# Fitting a nanobody to a Calx-beta domain

An exposed stretch of beta strand poses a mixed chemical problem. Its backbone offers hydrogen bonds with strict geometry, while its side chains can place greasy patches right beside charges. This nanobody faced such a surface on a Calx-beta domain-containing protein from an unclassified Microcoleus.

Target sequence: MAFILSSKEFWVAEGGKVRGAVLRKGDTSLREVVMLSTSARSAKPGVDYQHIEKEIEFLPGERQLDFDIQIYRDNQPEFQEEFAIQLLRVPQTHFGYAGQLEEPNIAIVKILDMDT

Starting nanobody: DVQLVESGGGSVQAGGSLRLSCAASGKSLSDNAMGWFRQAPGKEREGVAAGISGYPGSYYADSVKGRFTVSLDNAENTVYLQMNSLKPEDTALYYCAAAEGRIFSLDDRDLFAYWGQGTQVTVSS

Here is the predicted structure of the unmutated complex.
Amino acid sequence: MAFILSSKEFWVAEGGKVRGAVLRKGDTSLREVVMLSTSARSAKPGVDYQHIEKEIEFLPGERQLDFDIQIYRDNQPEFQEEFAIQLLRVPQTHFGYAGQLEEPNIAIVKILDMDT
Amino acid sequence: DVQLVESGGGSVQAGGSLRLSCAASGKSLSDNAMGWFRQAPGKEREGVAAGISGYPGSYYADSVKGRFTVSLDNAENTVYLQMNSLKPEDTALYYCAAAEGRIFSLDDRDLFAYWGQGTQVTVSS
């Protein structure tokens, strides 16, 4: 039983929206929680992209839960920037039944910039 | 209605070149990411190359980097795939695809909502 991201890499234009999913592999009979978080690389959270940090709850039978991340448009010339999306284990599950994270458990988002 | 029509497939010997074309209607290359996927017999469909018109750079699977070039022509609403130094491993049915919006991923086919019927490329040794 494991959680993965739908992709290890996304390319998105400024003003666009990342559309991804968290996938549960194997047994889906349990209620499970995984953490979904953005992390900064060269792009700045809240300035270049919507920062998220939230628990994703999978109900029994759920195999896929979708998420999106807004990419902000800005009128300044910038170098191509990137950030990461990560799956993280929830540190305290009473049941100890959450599967390990599998690859891809990190996805790189590359923000395309028209100003060239 | 949205229609993607591939052309330019065929048979070549290893080391040869082919140029695929994909004419789009009902969707504009300026509003939608475009990509090429391929499927060899007995394998899953895989991403080959993709790009967004008006944005510099195009993106390639590792197996085709340096050999394949994708280009997008807004005036003709057409995307091309130039394939050089072809290898027998490139033998596959090649599909043109369009995403909803200006986002793509080569390993997430679900981002691509519209697909052509495919054009066959066969590379003999």

All structures and binding outcomes here were predicted by computer, and none was measured. Residues are numbered sequentially along each chain, without an antibody numbering scheme.

At the start, the binder's CDR3 loop lay along target residues S6 to A13 and reached over to V18 and R19. Its CDR2 loop covered target W11, A13 and L112 to M114. Each design made one or two swaps in the template, meaning the best binder up to that point.

Design 1. The swap I103Y put an aromatic ring in CDR3, where isoleucine had rested against target F10, V12 and V18. The design ranked lower than the template. Tyrosine kept target V12 and V18 but traded F10 for R19, while binder E100 and L111 both lost hold of that arginine. The larger side chain may have crowded its neighbours away.

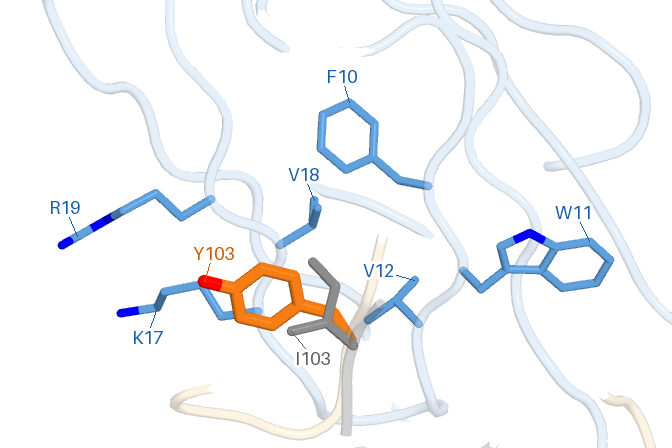
I103Y beside target F10, V12, V18 and R19, with the old side chain in gray, the new one in orange and target residues in blue. Only one of the repeated predictions is pictured each time, with dashes for its possible hydrogen bonds; only those that persist from model to model count as bonds in the text.

Design 2. Y55I and F104Y came together. Binder Y55 had covered target A13, L112, D113 and M114, and F104 had leaned on target W11 while pairing with its backbone. Computed binding went down sharply. No reliable pose emerged, so there were no new contacts to read. Losing the broad ring at 55 could have mattered, but the two effects could not be separated.

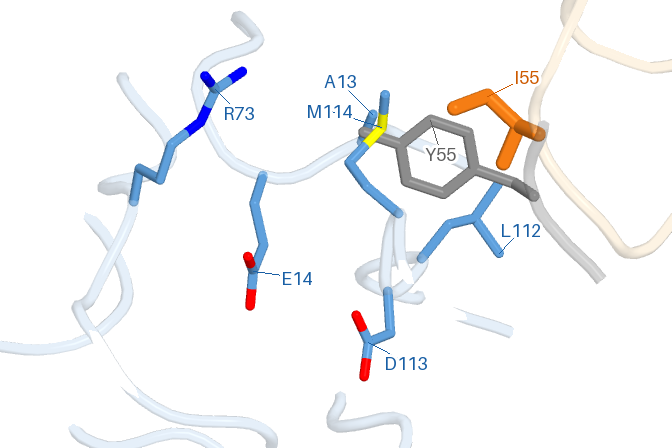
The Y55I swap with target A13, L112, D113 and M114.

Design 3. R102L removed a positive charge from CDR3. The arginine had touched target A13 and shared a backbone hydrogen bond with it, while sitting near target R73. The modelled interaction got stronger, and this design became the template. Leucine preserved both contacts with A13, so the gain probably came from relieving repulsion between the two arginines.

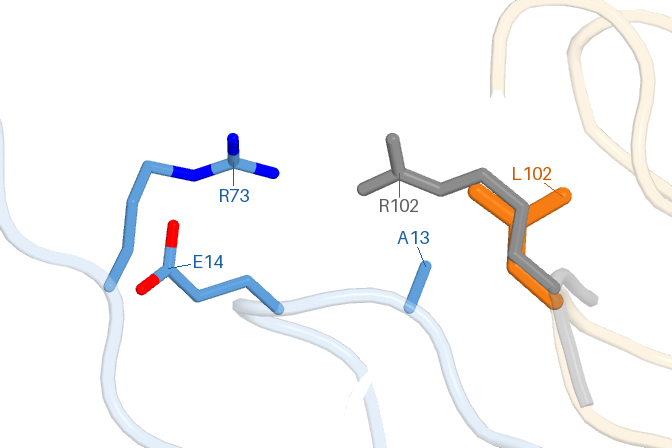
R102L alongside target A13, E14 and R73.

Design 4. L111Y enlarged a CDR3 leucine that lay against target F10 and R19. The predicted effect was strongly negative. Tyrosine retained both partners and added a hydrogen bond to the R19 backbone, but binder D108 let go of target S6, and binder Y59 of target Q80. Accommodating the ring may have shifted the loop at a cost that the new bond could not repay.

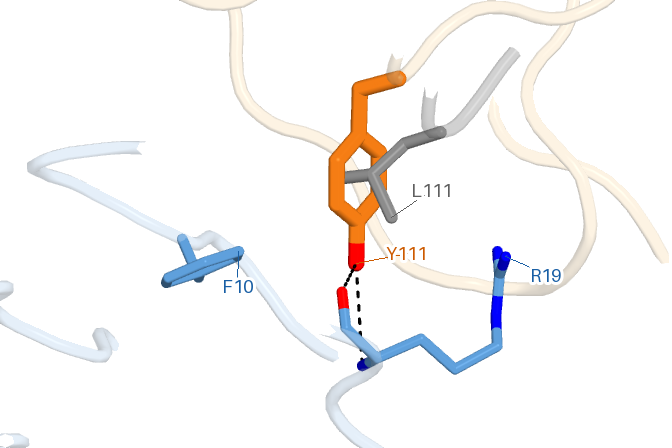
L111Y next to target F10 and R19.

Design 5. I52H in CDR2 was paired with D108T in CDR3. The isoleucine had touched target L112, and the aspartate had sat against target S6 and hydrogen-bonded to it. This design ranked far lower, and the binder could not be placed with confidence. A polar ring might suit the leucine contact poorly, and threonine might miss the serine, but neither swap was tested alone.

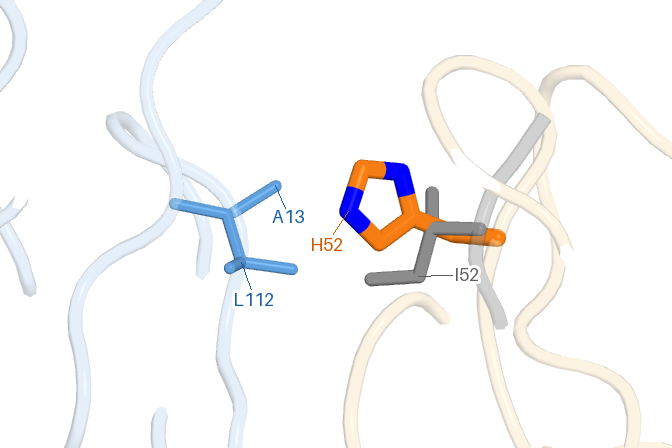
I52H laid onto the earlier design's pose, with target A13 and L112.

Design 6. I103Y returned, now on the template carrying L102, where the isoleucine contacted target V12 and V18. The modelled interaction got much weaker. Once again tyrosine reached target R19, and binder E100 and L111 lost their contacts with it. Seeing the same pattern in both backgrounds supported the idea that the ring was too bulky here.

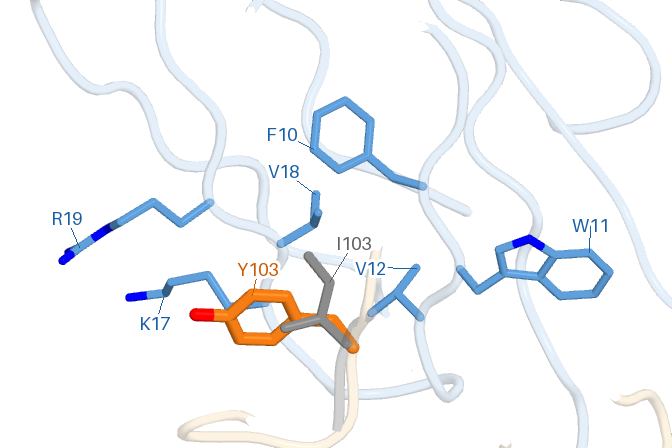
I103Y among target F10, V12, V18 and R19.

Design 7. I52L exchanged the CDR2 isoleucine resting on target L112 for its isomer. Computed binding went down. Leucine touched the same residue, so the contacts did not explain the drop. Moving the side chain's branch point may have subtly spoiled the fit.

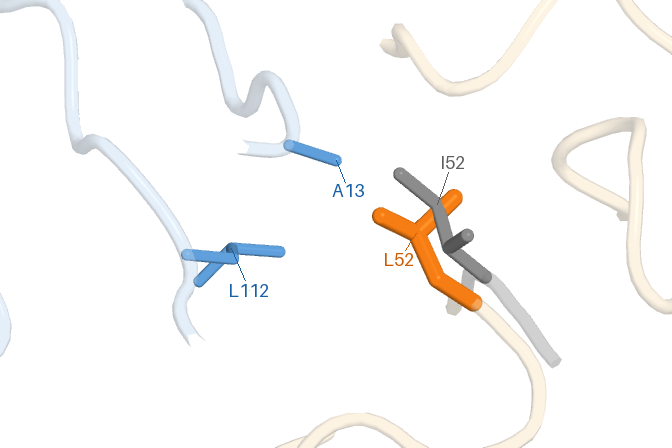
I52L near target A13 and L112.

Design 8. I103E and F104Y changed adjacent CDR3 residues, the first lying on target V12 and V18 and the second paired with target W11. Together they were expected to hurt badly. Y104 kept the contacts of phenylalanine, and E103 kept both valines while adding contact with target R19, including a hydrogen bond to its backbone. However, binder E100 lost its bond to R19, as did binder Y59 to target Q80. Placing a charge against valines was plausibly costly, though the added hydroxyl at 104 could also have contributed.

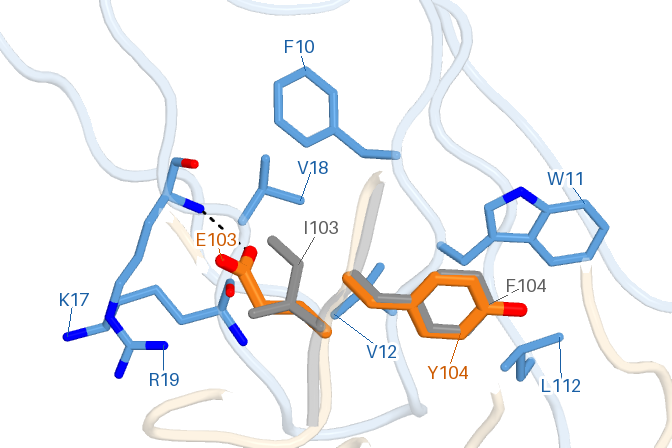
I103E and F104Y with target W11, V12, V18 and R19.

Design 9. E100Q accompanied F104Y. Binder E100 had used its backbone to hydrogen-bond with target R19, while F104 held target W11. The pair ranked far lower and gave no trustworthy pose. Neutralizing the glutamate may have removed an attraction to the arginine. F104Y had also now appeared in three steep declines, which made it suspect without isolating its effect.

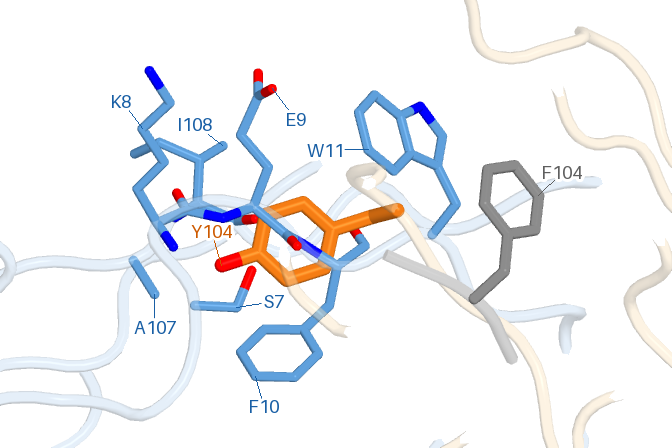
F104Y laid onto the earlier design's pose, with target E9, F10 and W11.

Design 10. F104W, on its own, enlarged the ring of the residue that met target W11 through both side chain and backbone. Computed binding fell steeply, and the complex had no dependable arrangement. The space beside W11 may have been too tight for a second tryptophan, although no contacts were available to confirm this.

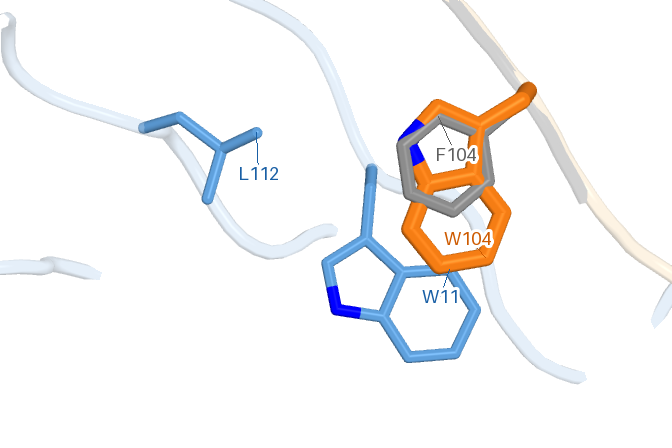
F104W with target W11 and L112.

Design 11. P56R replaced a CDR2 proline that only grazed target L112, D113 and D115. The predicted effect was positive, and the swap joined R102L in the template. R56 paired its backbone with that of target D113, hydrogen-bonded to the M114 backbone and lay against D115. Proline lacks a backbone NH, so replacing it probably supplied a missing donor, and a positive charge likely suited this acidic loop. The gain came even though binder Y59 lost its bond to target Q80.

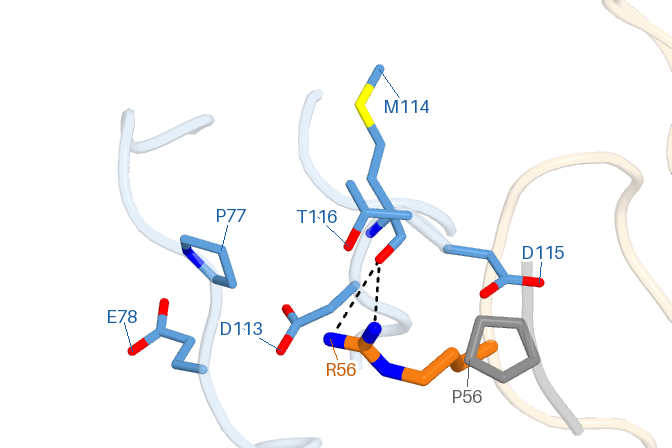
P56R beside target E78, D113, M114 and D115.

Design 12. L111Q put a neutral, polar side chain where leucine had touched target F10 and R19. Computed binding was essentially unchanged, so the template kept leucine. Glutamine gave up the packing but hydrogen-bonded to the R19 backbone, apparently an even trade.

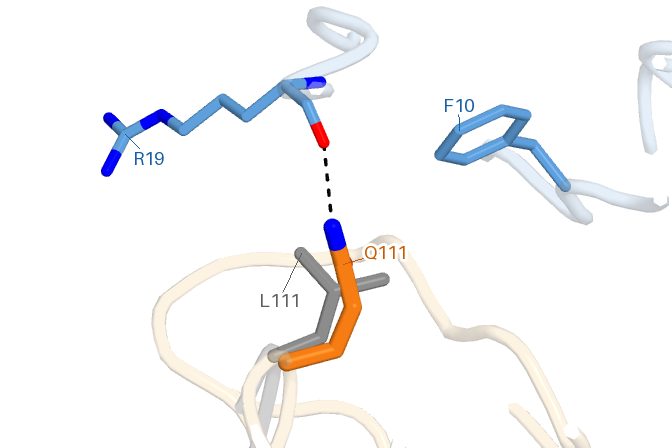
L111Q with target F10 and R19.

Design 13. L111D replaced the same leucine, still against target F10 and R19, with a short acid. The modelled interaction got weaker. Despite the nearby arginine, aspartate found no lasting partner. Binder S105 also lost its bond to the target E9 backbone, and binder D108 no longer nestled against target S6. Position 111 seemed to prefer a neutral residue of moderate size, with aspartate perhaps too short and tyrosine too large.

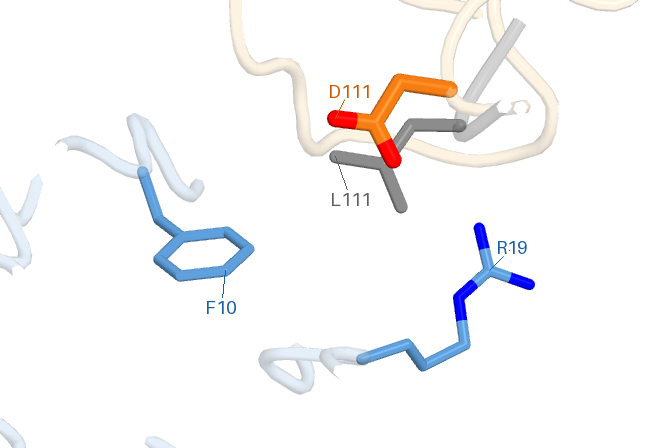
L111D alongside target F10 and R19.

Design 14. I103T and L106P arrived together in CDR3. The isoleucine had rested on target V12 and V18, while the leucine had no consistent contact with the target. The design ranked higher, and both swaps entered the template. T103 hydrogen-bonded to the target W11 backbone and touched V12, K17 and R19, while P106 settled against target E9 and W11. Binder I52 gained target V12 and A13, although some CDR3 contacts with target S6, S7 and F10 disappeared. A compact hydrogen-bonding residue and a stiffer loop could each have helped, so the credit stayed with the pair.

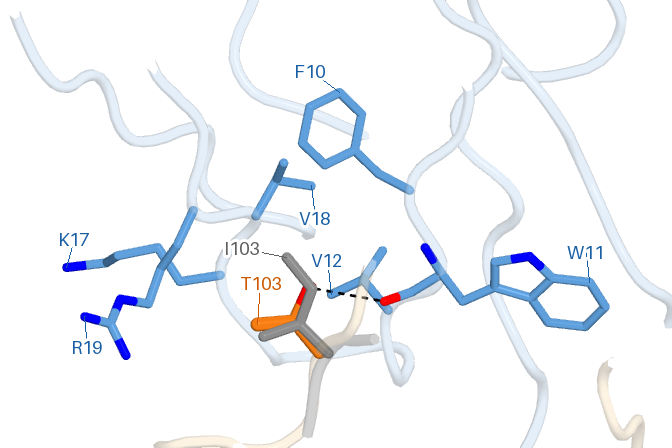
I103T among target W11, V12, K17 and R19.

Design 15. F104Q replaced the aromatic ring lying on target W11 with a flexible amide. This was expected to hurt severely, and no convincing pose was found. Glutamine could in principle make the same backbone bond, so the result suggested that the ring itself mattered. Taken with F104W, it pointed to a need for phenylalanine's particular size and nonpolar face.

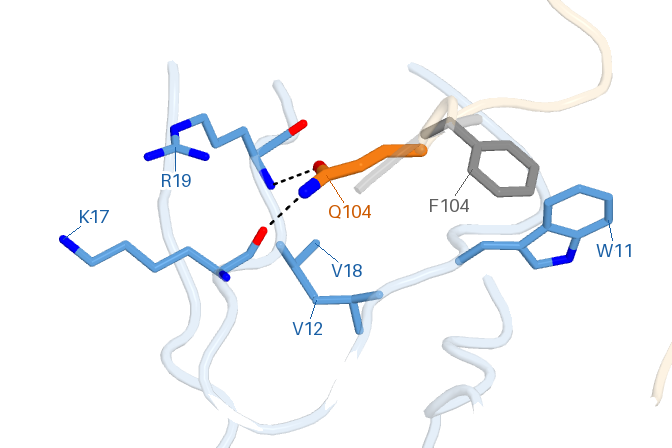
F104Q with target W11, V12 and R19.

Design 16. S105M lengthened a CDR3 serine that had hydrogen-bonded to the backbone of target E9. Computed binding went down a long way. Methionine spread over target S6, S7 and F10 but lost the serine's bond. Binder D107 also lost its packing against target S7 and its bond to the K8 backbone. The added bulk probably pried apart a close polar network.

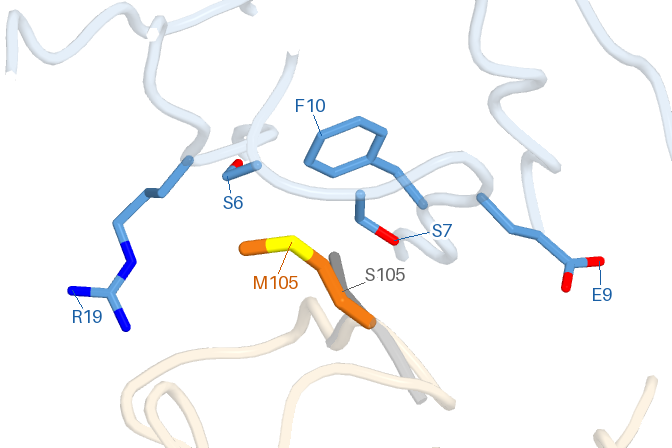
S105M near target S6, S7, E9 and F10.

Design 17. Y59I was combined with D108T. The CDR2 tyrosine had leaned on target W11, while the aspartate by now only brushed target S6 and S7. The predicted effect was large and negative. I59 still touched W11, T108 remained peripheral, and a few contacts even appeared elsewhere, leaving the decline unexplained. An aromatic partner may suit W11 better, but D108T could not be ruled out.

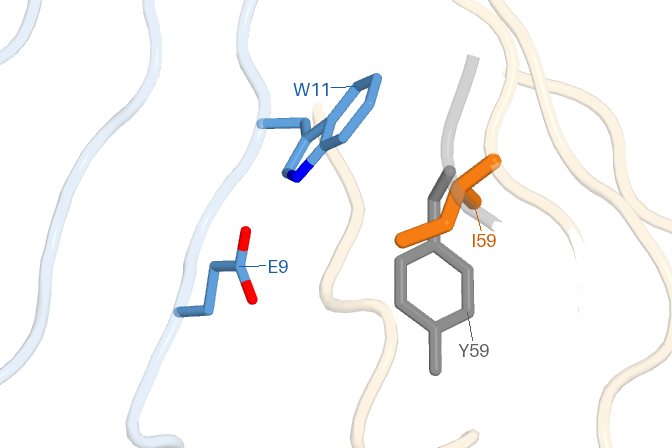
Y59I beside target E9 and W11.

The best binder overall was design 14, which carried P56R, R102L, I103T and L106P. It ranked far higher than the starting nanobody, and its interface was predicted with confidence.

Final sequence: DVQLVESGGGSVQAGGSLRLSCAASGKSLSDNAMGWFRQAPGKEREGVAAGISGYRGSYYADSVKGRFTVSLDNAENTVYLQMNSLKPEDTALYYCAAAEGLTFSPDDRDLFAYWGQGTQVTVSS

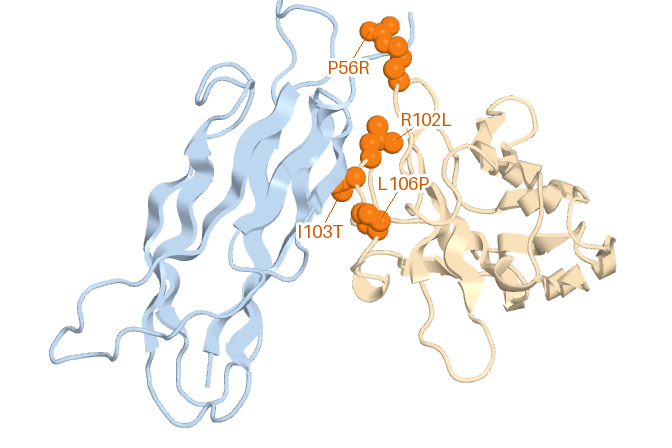
The whole final complex, with the target in pale blue, the binder in pale orange and the side chains that differ from the start as orange spheres.

The predictions favored a CDR3 that followed the target's backbone closely. Binder L102 and F104 paired with the backbones of target A13 and W11, while T103, S105 and D107 bonded to those of target W11, E9 and K8. The backbone of binder E100 held target R19. The preferred side chains were an uncharged one at 102, near target R73, phenylalanine at 104 and a small polar one at 105. Threonine at 103 and proline at 106 were favored as a pair, and position 111 accepted leucine or glutamine.

In CDR2, the predictions favored isoleucine over leucine at 52, against target V12, A13 and L112. Arginine was preferred to proline at 56, where it and binder G54 bonded to the backbone of the target's acidic tail. Binder Y55 covered target A13 and L112 to M114, and binder Y59 flanked target W11, though neither tyrosine was swapped alone.

The choices to avoid, by these predictions, were tyrosine at 103 or 111, aspartate at 111, methionine at 105 and any of the tested replacements for F104, with the clearest evidence against tryptophan and glutamine. Larger side chains often gained a contact while their neighbours lost others. Computed binding was best with compact residues along the strand, satisfied backbone hydrogen bonds and charges suited to the nearby target surface.